# Mutating a nanobody against a putative metal-sulfur cluster biosynthetic enzyme

The target is a putative metal-sulfur cluster biosynthetic enzyme from unclassified Candidatus Bathyarchaeota.

Target sequence: MVEVNGLSEVERELYERLKEVVDPEFGFSIVERGLIDEIEVKGDKAKIVYHLTVPFCPPVFALHIGREIKRKALSISGVKEVEVRVQGHIQEEEINKALKEGE

Starting nanobody, numbered sequentially: QVQLQESGGGLVQSGGSLRLSCAASRNIADMIRVGWYRQAPGNQRELVASIYNNDGTYYVDSVKGRFTISRDIAENTVYLQMNSLNPEDTAVYYCKGFEGLSDDIYAYWGKGTQVTVSS

Folding the sequences together gives this model.
Amino acid sequence: MVEVNGLSEVERELYERLKEVVDPEFGFSIVERGLIDEIEVKGDKAKIVYHLTVPFCPPVFALHIGREIKRKALSISGVKEVEVRVQGHIQEEEINKALKEGE
Amino acid sequence: QVQLQESGGGLVQSGGSLRLSCAASRNIADMIRVGWYRQAPGNQRELVASIYNNDGTYYVDSVKGRFTISRDIAENTVYLQMNSLNPEDTAVYYCKGFEGLSDDIYAYWGKGTQVTVSS
Repeated sequence: MVEVNGLSEVERELYERLKEVVDPEFGFSIVERGLIDEIEVKGDKAKIVYHLTVPFCPPVFALHIGREIKRKALSISGVKEVEVRVQGHIQEEEINKALKEGE
Repeated sequence: QVQLQESGGGLVQSGGSLRLSCAASRNIADMIRVGWYRQAPGNQRELVASIYNNDGTYYVDSVKGRFTISRDIAENTVYLQMNSLNPEDTAVYYCKGFEGLSDDIYAYWGKGTQVTVSS
């Protein structure tokens, strides 16, 4: 879970933007449900790590969320490259490979 | 396009049991997830339980140990067995189906069935 008080200004802007990403299974914000584990912005590169409420759900749900996270991060001024990773999912390697290929 | 029809609701005494059914107009084997949700008056609709196409299940804490979600592909139906009911379980219960097509997720709701648990 990300500690908001430790974020830089650009990381805080990203955190606020990620509140707009909704979990399609549960219908709530992924930020409000504590699903974001890491946010880091260095220069023009952002890294976001997240998990899911259900670690064995079909990969399409994880991919949907990860791709939405990537879209929101790319909307931040100055961010040109985004790495999005899921952790704790039983198929995380497959999902993370797909998220990287969609870059 | 997919039609979902819930049934099995009704009035039951506290401590009693009900079994809800969600019949689908298409093969439920093609659904990546079916979930049961409920909505009490004045509240938002909330997830109760889910079953996935790999037969994995998920339950919210308030129903764990009391409710069981299952499916029967031959009958094209998803079930919610509800045991040890209490008045806080009173709500309209809805099933929601999810289909994944390429990179998109499509969802559709049933019409709901009323469950009323008297004290």

All structures and binding changes here are computed predictions, unconfirmed by measurement.

## Leucine 101 to isoleucine

Problem: Does this mutant retain less affinity than the starting nanobody, our first reference?

Solution: No, it is predicted to retain about the same. Neither side chain makes lasting contact with the target from this spot in CDR3, which probably explains the indifference. The reference stays.

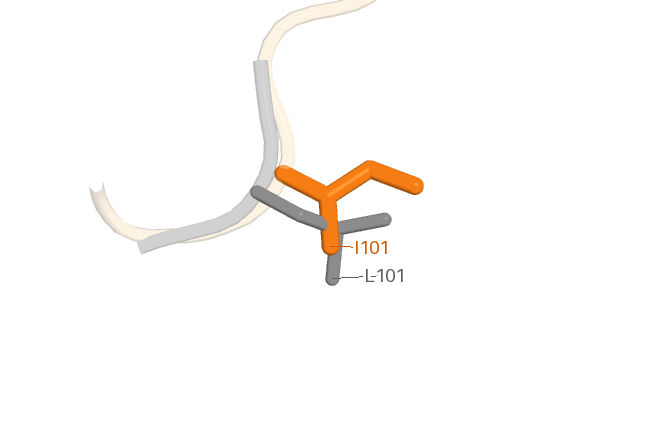
Leucine 101 to isoleucine, with the old side chain gray and the new orange; target residues, blue in these close-ups, are too distant to appear. The close-ups each come from a single predicted structure, whose polar contacts are dashed; only those that persist from model to model count as bonds in the text.

## Tyrosine 52 to glutamate

Problem: Would this mutation hurt the binder's grip?

Solution: Yes, it is predicted to weaken binding. Tyr52 in CDR2 hydrogen-bonds to the target's Glu25 and lies against its Val54, Phe56, Cys57 and Pro58. The mutant cannot be placed reliably, plausibly because glutamate gives up the ring and brings negative charge near Glu25. Tyrosine stays.

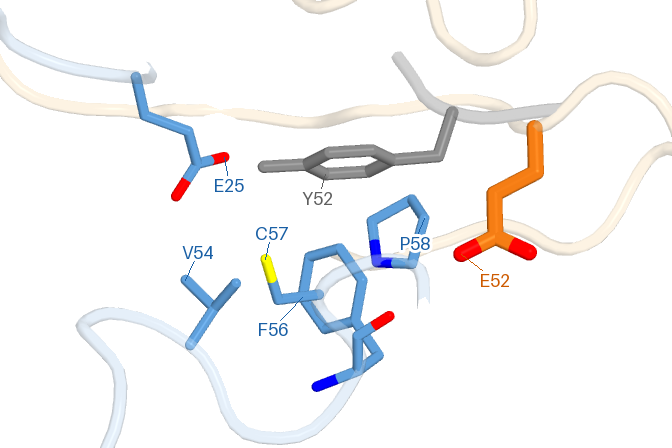
Tyrosine 52 to glutamate, with target Glu25, Val54, Phe56, Cys57 and Pro58.

## Phenylalanine 98 to tyrosine

Problem: Is this mutation beneficial, detrimental or neutral?

Solution: Beneficial, by prediction. Phe98 in CDR3 rests against the target's Pro24, Glu25 and Phe61. Tyrosine keeps the Phe61 contact and hydrogen-bonds to the Pro24 backbone, a likely source of the gain. This mutant becomes the reference.

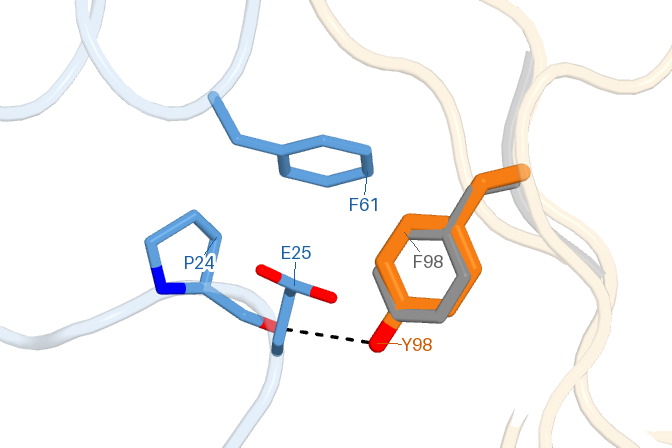
Phenylalanine 98 to tyrosine, with target Pro24, Glu25 and Phe61.

## Isoleucine 32 to valine

Problem: Does this mutation improve, impair or maintain binding?

Solution: It is predicted to maintain it. Ile32 in CDR1 touches the target's Phe61, and so does valine, despite having one carbon fewer. The reference keeps isoleucine.

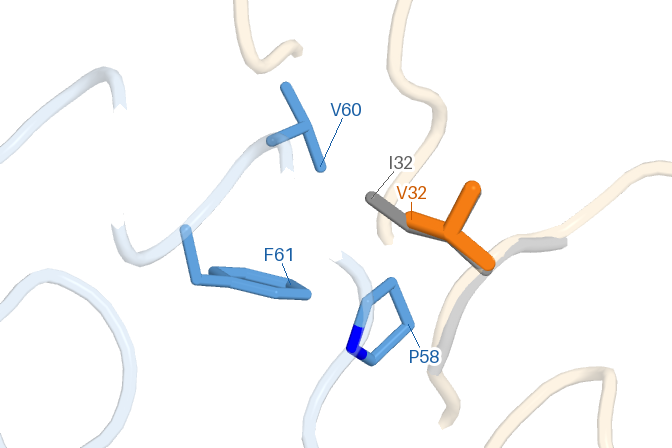
Isoleucine 32 to valine, with target Pro58, Val60 and Phe61.

## Asparagine 54 to tyrosine, lysine 96 to isoleucine

Problem: Does this double mutant retain less affinity than the reference?

Solution: Yes, its predicted affinity is lower. Asn54 in CDR2 hydrogen-bonds to the backbone of the target's Phe56, while Lys96 in CDR3 only grazes the target's Pro24. The mutant's placement is uncertain. Losing the asparagine's bond may matter, but either mutation could be responsible, and both are dropped.

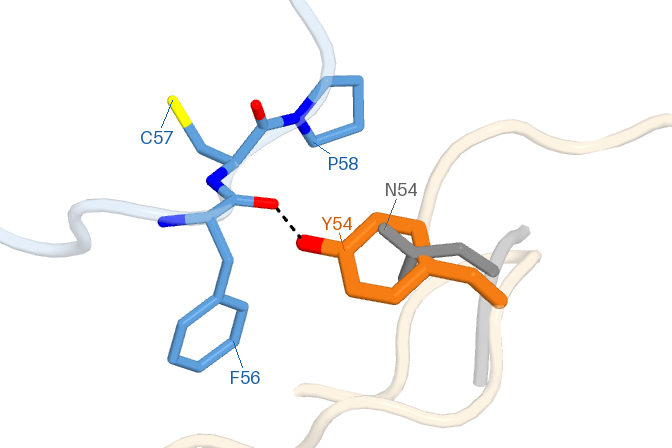
Asparagine 54 to tyrosine, with target Phe56, Cys57 and Pro58.

## Tyrosine 52 to lysine

Problem: Would this mutation loosen the binder's hold?

Solution: Yes, predicted binding is far weaker, and no dependable arrangement emerges. Lysine could in principle pair with the target's Glu25, but a flexible chain seems a poor substitute for a flat ring against the target's Val54 to Pro58 loop. The reference stands.

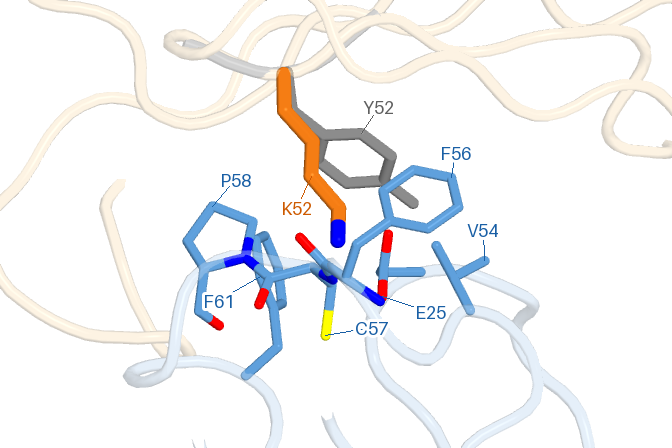
Tyrosine 52 to lysine, overlaid on the earlier pose, with target Glu25, Val54, Phe56, Cys57, Pro58 and Phe61.

## Tyrosine 52 to tryptophan

Problem: Which label fits: beneficial, detrimental or neutral?

Solution: Strongly detrimental, in the model, which cannot settle on a binding mode. Tryptophan is aromatic but bulkier, and lacks the hydroxyl that suits the target's Glu25. The site appears to need tyrosine's particular shape and chemistry, so Tyr52 remains.

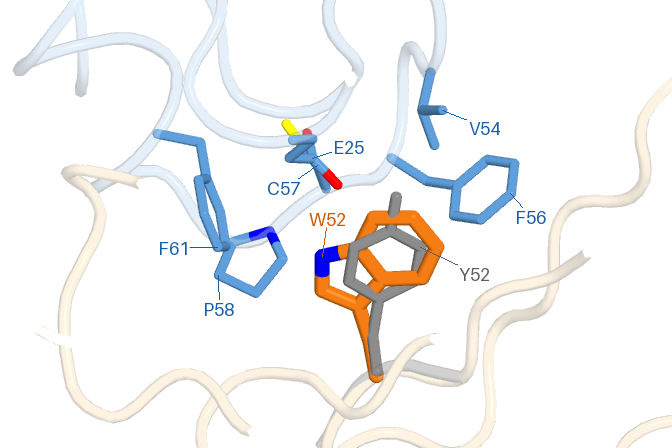
Tyrosine 52 to tryptophan, overlaid on the earlier pose, with target Glu25, Val54, Phe56, Cys57, Pro58 and Phe61.

## Arginine 33 to serine

Problem: Is binding likely to improve, suffer or hold?

Solution: It is predicted to improve. Arg33 in CDR1 forms a salt bridge with the target's Glu25, bonds to its backbone and touches the target's Phe61. Serine keeps only the Phe61 contact. However, the binder's Ser50 now hydrogen-bonds to Glu25, Tyr98 leans against Glu25, and Ile32 reaches the target's Val60.

Removing the long arginine apparently lets its neighbors settle closer, outweighing the salt bridge. This is the new reference.

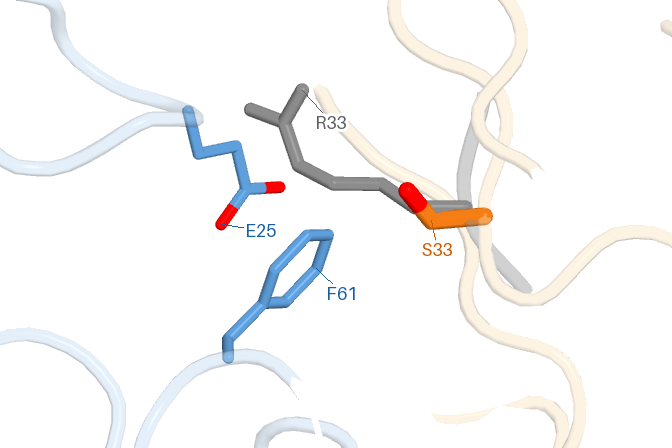
Arginine 33 to serine, with target Glu25 and Phe61.

## Lysine 96 to tryptophan

Problem: Does this mutant keep less affinity than the reference?

Solution: Yes, far less is predicted. Lysine brushes the target's Pro24, whereas tryptophan finds no stable contact, although the binder's Leu47 newly touches the target's Glu25. These small shifts do not explain so large a loss. Lysine stays.

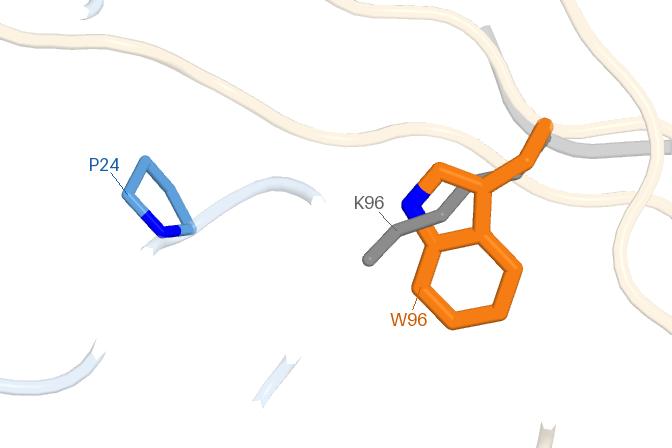
Lysine 96 to tryptophan, with target Pro24.

## Asparagine 53 to tyrosine, tyrosine 98 to asparagine

Problem: Would this pair hurt the binder's grip?

Solution: Yes, the model expects a much weaker grip and offers no trustworthy pose. Asn53 in CDR2 only skims the target's Pro58, but Tyr98 engages the target's Pro24, Glu25 and Phe61. Losing that ring is a plausible cause, though added bulk at 53 could contribute. Neither mutation is kept.

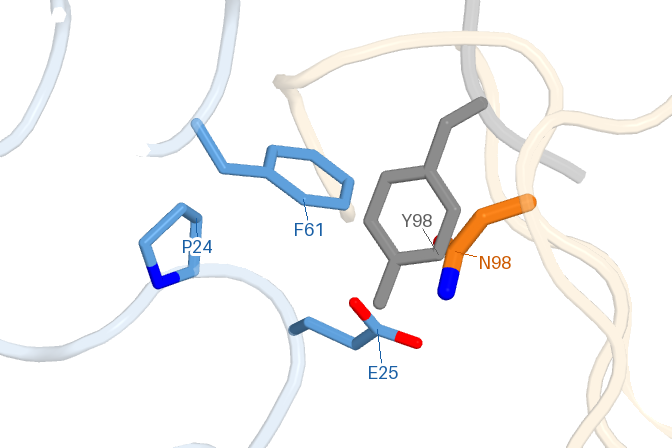
Tyrosine 98 to asparagine, with target Pro24, Glu25 and Phe61.

## Serine 50 to leucine, glycine 56 to histidine

Problem: Is this CDR2 pair beneficial, detrimental or neutral?

Solution: It is predicted to be strongly detrimental. Leucine replaces Ser50's hydrogen bond to the target's Glu25 with a greasy contact, a poor match for a carboxylate. Histidine presses against the target's Phe56, which glycine hardly reached, and the binder's Asn54 loses its bond to that residue's backbone. Either lost bond could matter. The reference is unchanged.

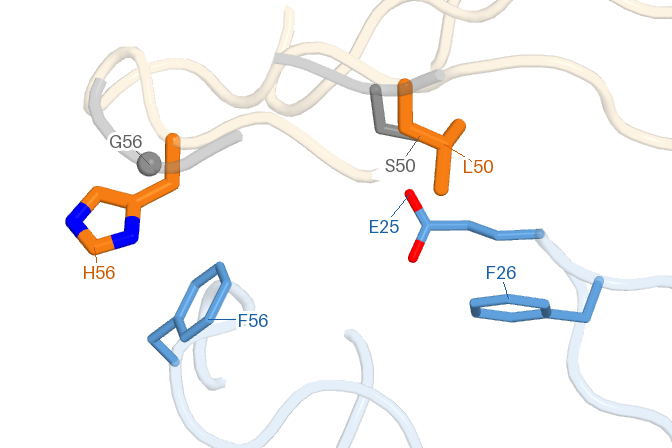
Serine 50 to leucine and glycine 56 to histidine, with target Glu25, Phe26 and Phe56.

## Tyrosine 98 to arginine

Problem: Does this mutation improve, impair or maintain binding?

Solution: It is expected to impair it severely. Arginine preserves the links to the target's Pro24 and Phe61 and adds a salt bridge to Glu25. The binder's Ser33 trades Phe61 for a bond to Glu25, and Leu101 reaches the target's Val60 and Phe61.

But the binder's Tyr52 loses its hold on Glu25 entirely. The new contacts seem not to repay that disruption and the missing ring, so Tyr98 stays.

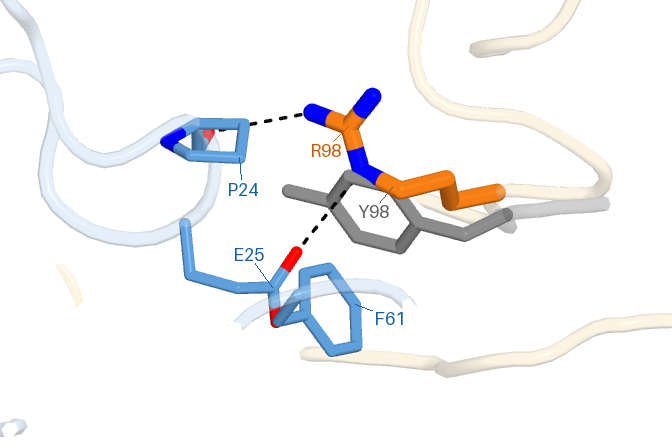
Tyrosine 98 to arginine, with target Pro24, Glu25 and Phe61.

## Isoleucine 32 to valine, alongside Ser33

Problem: Does this mutant retain less affinity than the reference?

Solution: No, it is predicted to hold more. Isoleucine touches the target's Val60 and Phe61, and valine adds Pro58. This swap was neutral beside Arg33, suggesting that serine lets the smaller side chain nestle into this hydrophobic patch. The mutant becomes the reference.

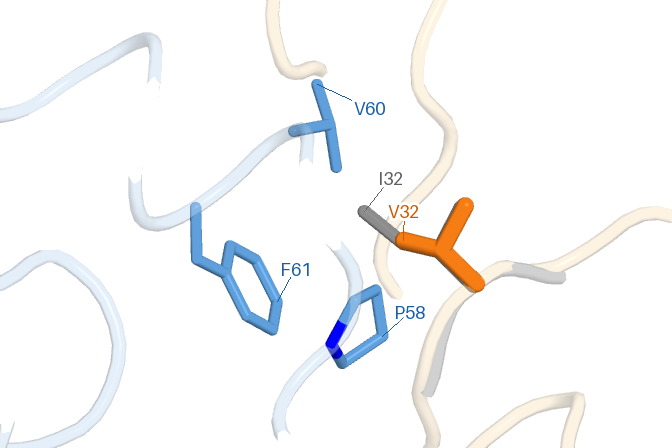
Isoleucine 32 to valine, with target Pro58, Val60 and Phe61.

## Tyrosine 52 to arginine, aspartate 103 to glutamate

Problem: Would these mutations weaken the binder's hold?

Solution: Yes, sharply, according to a prediction that leaves the docking unresolved. Tyr52's ring and hydroxyl are gone, and Asp103 in CDR3, which forms a salt bridge with the target's Arg67, is lengthened. Earlier replacements make position 52 the likelier cause, though glutamate is untested alone. Both are discarded.

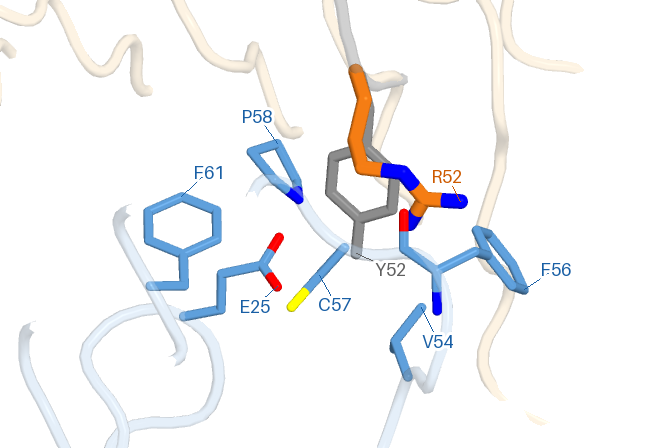
Tyrosine 52 to arginine, overlaid on the earlier pose, with target Glu25, Val54, Phe56, Cys57, Pro58 and Phe61.

## Serine 33 to tryptophan, threonine 57 to phenylalanine

Problem: Which label suits this pair: beneficial, detrimental or neutral?

Solution: Strongly detrimental, as computed. Ser33 sits against the target's Phe61, and Thr57 in CDR2 lies just within reach of the target's Phe56. With large rings at both positions, no convincing complex forms. Crowding at 33 would fit the arginine result, but the effects cannot be separated. The reference stands.

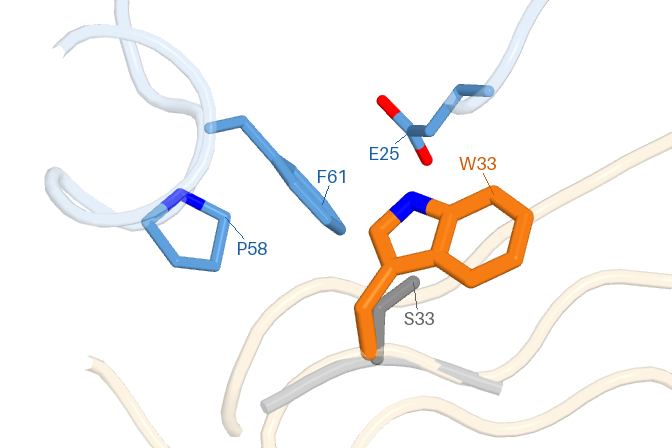
Serine 33 to tryptophan, overlaid on the earlier pose, with target Glu25, Pro58 and Phe61.

## Serine 33 to arginine, glycine 56 to asparagine

Problem: Is binding likely to improve, suffer or hold?

Solution: It is predicted to suffer greatly. Arginine restores its salt bridge with the target's Glu25, while the binder's Ser50 loses its bond there. Asparagine makes fuller contact with the target's Phe56 than glycine does. Arginine may displace a better partner for Glu25, though Asn56 could share the blame. Neither is carried forward.

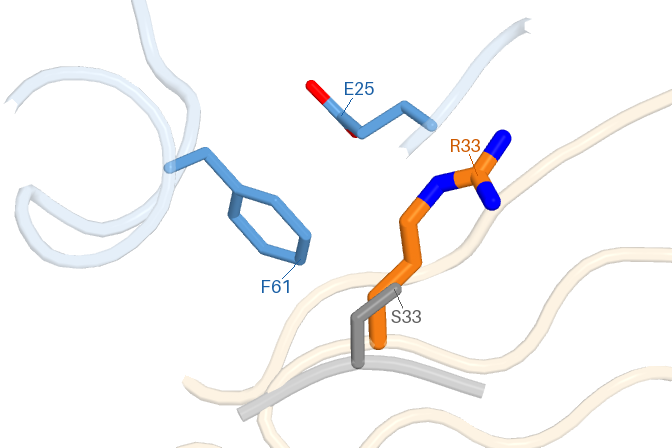
Serine 33 to arginine, with target Glu25 and Phe61.

## Valine 32 to phenylalanine

Problem: Does this mutant keep less affinity than the reference?

Solution: Yes, predicted affinity falls. Phenylalanine still meets the target's Pro58 and Val60 but loses Phe61. The ring is probably too large to sit where valine does, and Val32 stays.

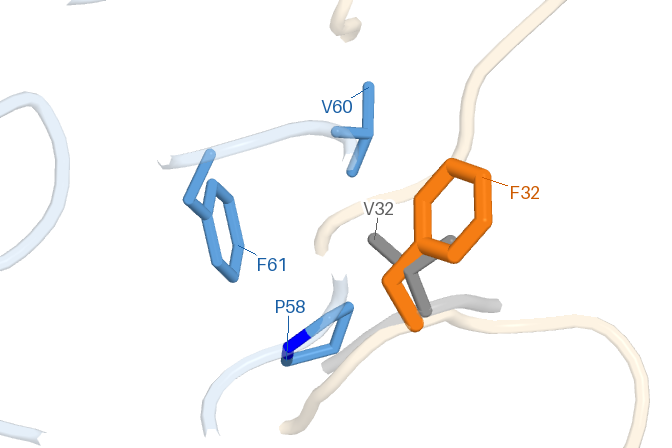
Valine 32 to phenylalanine, with target Pro58, Val60 and Phe61.

## Tyrosine 98 to phenylalanine, isoleucine 105 to leucine

Problem: Would this CDR3 pair hurt the binder's grip?

Solution: No, it is predicted to improve it. Phe98 gives up the hydrogen bond to the target's Pro24 backbone but lies against Pro24, Glu25 and Phe61, and the binder's Lys96 now bonds to that backbone. Leucine keeps isoleucine's contacts with the target's Val60, Phe61 and His64 and adds Pro24.

The lysine may make tyrosine's hydroxyl dispensable, but neither mutation can claim the gain alone. Both are kept.

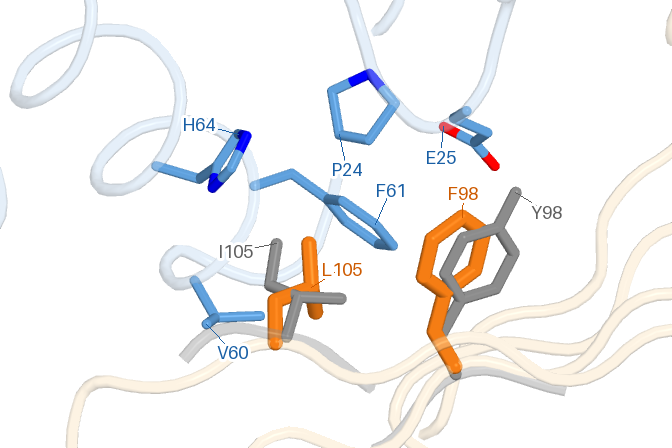
Tyrosine 98 to phenylalanine and isoleucine 105 to leucine, with target Pro24, Glu25, Val60, Phe61 and His64.

## What the target wants from a binder

That last mutant is the best overall, with a confidently modelled interface and far better predicted binding than the start. It carries isoleucine 32 to valine, arginine 33 to serine and isoleucine 105 to leucine, with position 98 back at phenylalanine.

Final sequence: QVQLQESGGGLVQSGGSLRLSCAASRNIADMVSVGWYRQAPGNQRELVASIYNNDGTYYVDSVKGRFTISRDIAENTVYLQMNSLNPEDTAVYYCKGFEGLSDDLYAYWGKGTQVTVSS

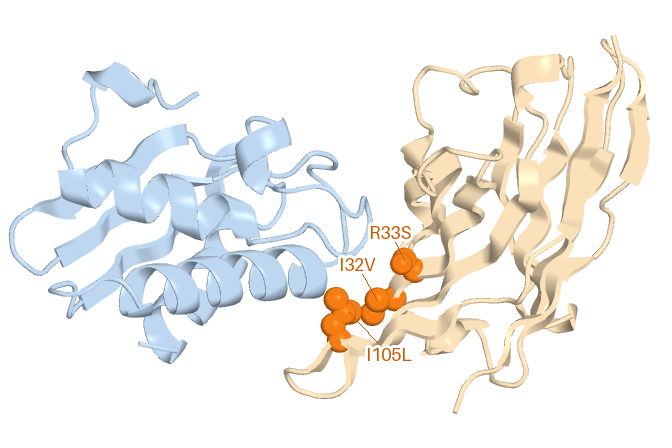
The final complex, with the target pale blue, the binder pale orange and side chains that differ from the start as orange spheres.

Around the target's Glu25, the predictions favor neutral hydrogen-bond donors: the binder's Ser50 and Tyr52 for its side chain, and framework Tyr37 for its backbone. Tyr52 also covers the target's Val54 to Pro58 loop, and every replacement tried scores worse. The binder's Asn54 and Lys96 bond to the backbone of target Phe56 and Pro24, respectively.

Around the target's Phe61, they favor compact valine at binder position 32, small serine at 33, an aromatic ring at 98 and, paired with Phe98, leucine at 105. The binder's Leu47 and Tyr58 cover the target's Phe26, though neither is varied here.

The predictions argue against arginine at 33 or 98, despite the salt bridges, and against large rings at 32 or 96. Added bulk at 33, 50, 53, 54, 56 and 57 also fares poorly, although those enlargements appear only in double mutants.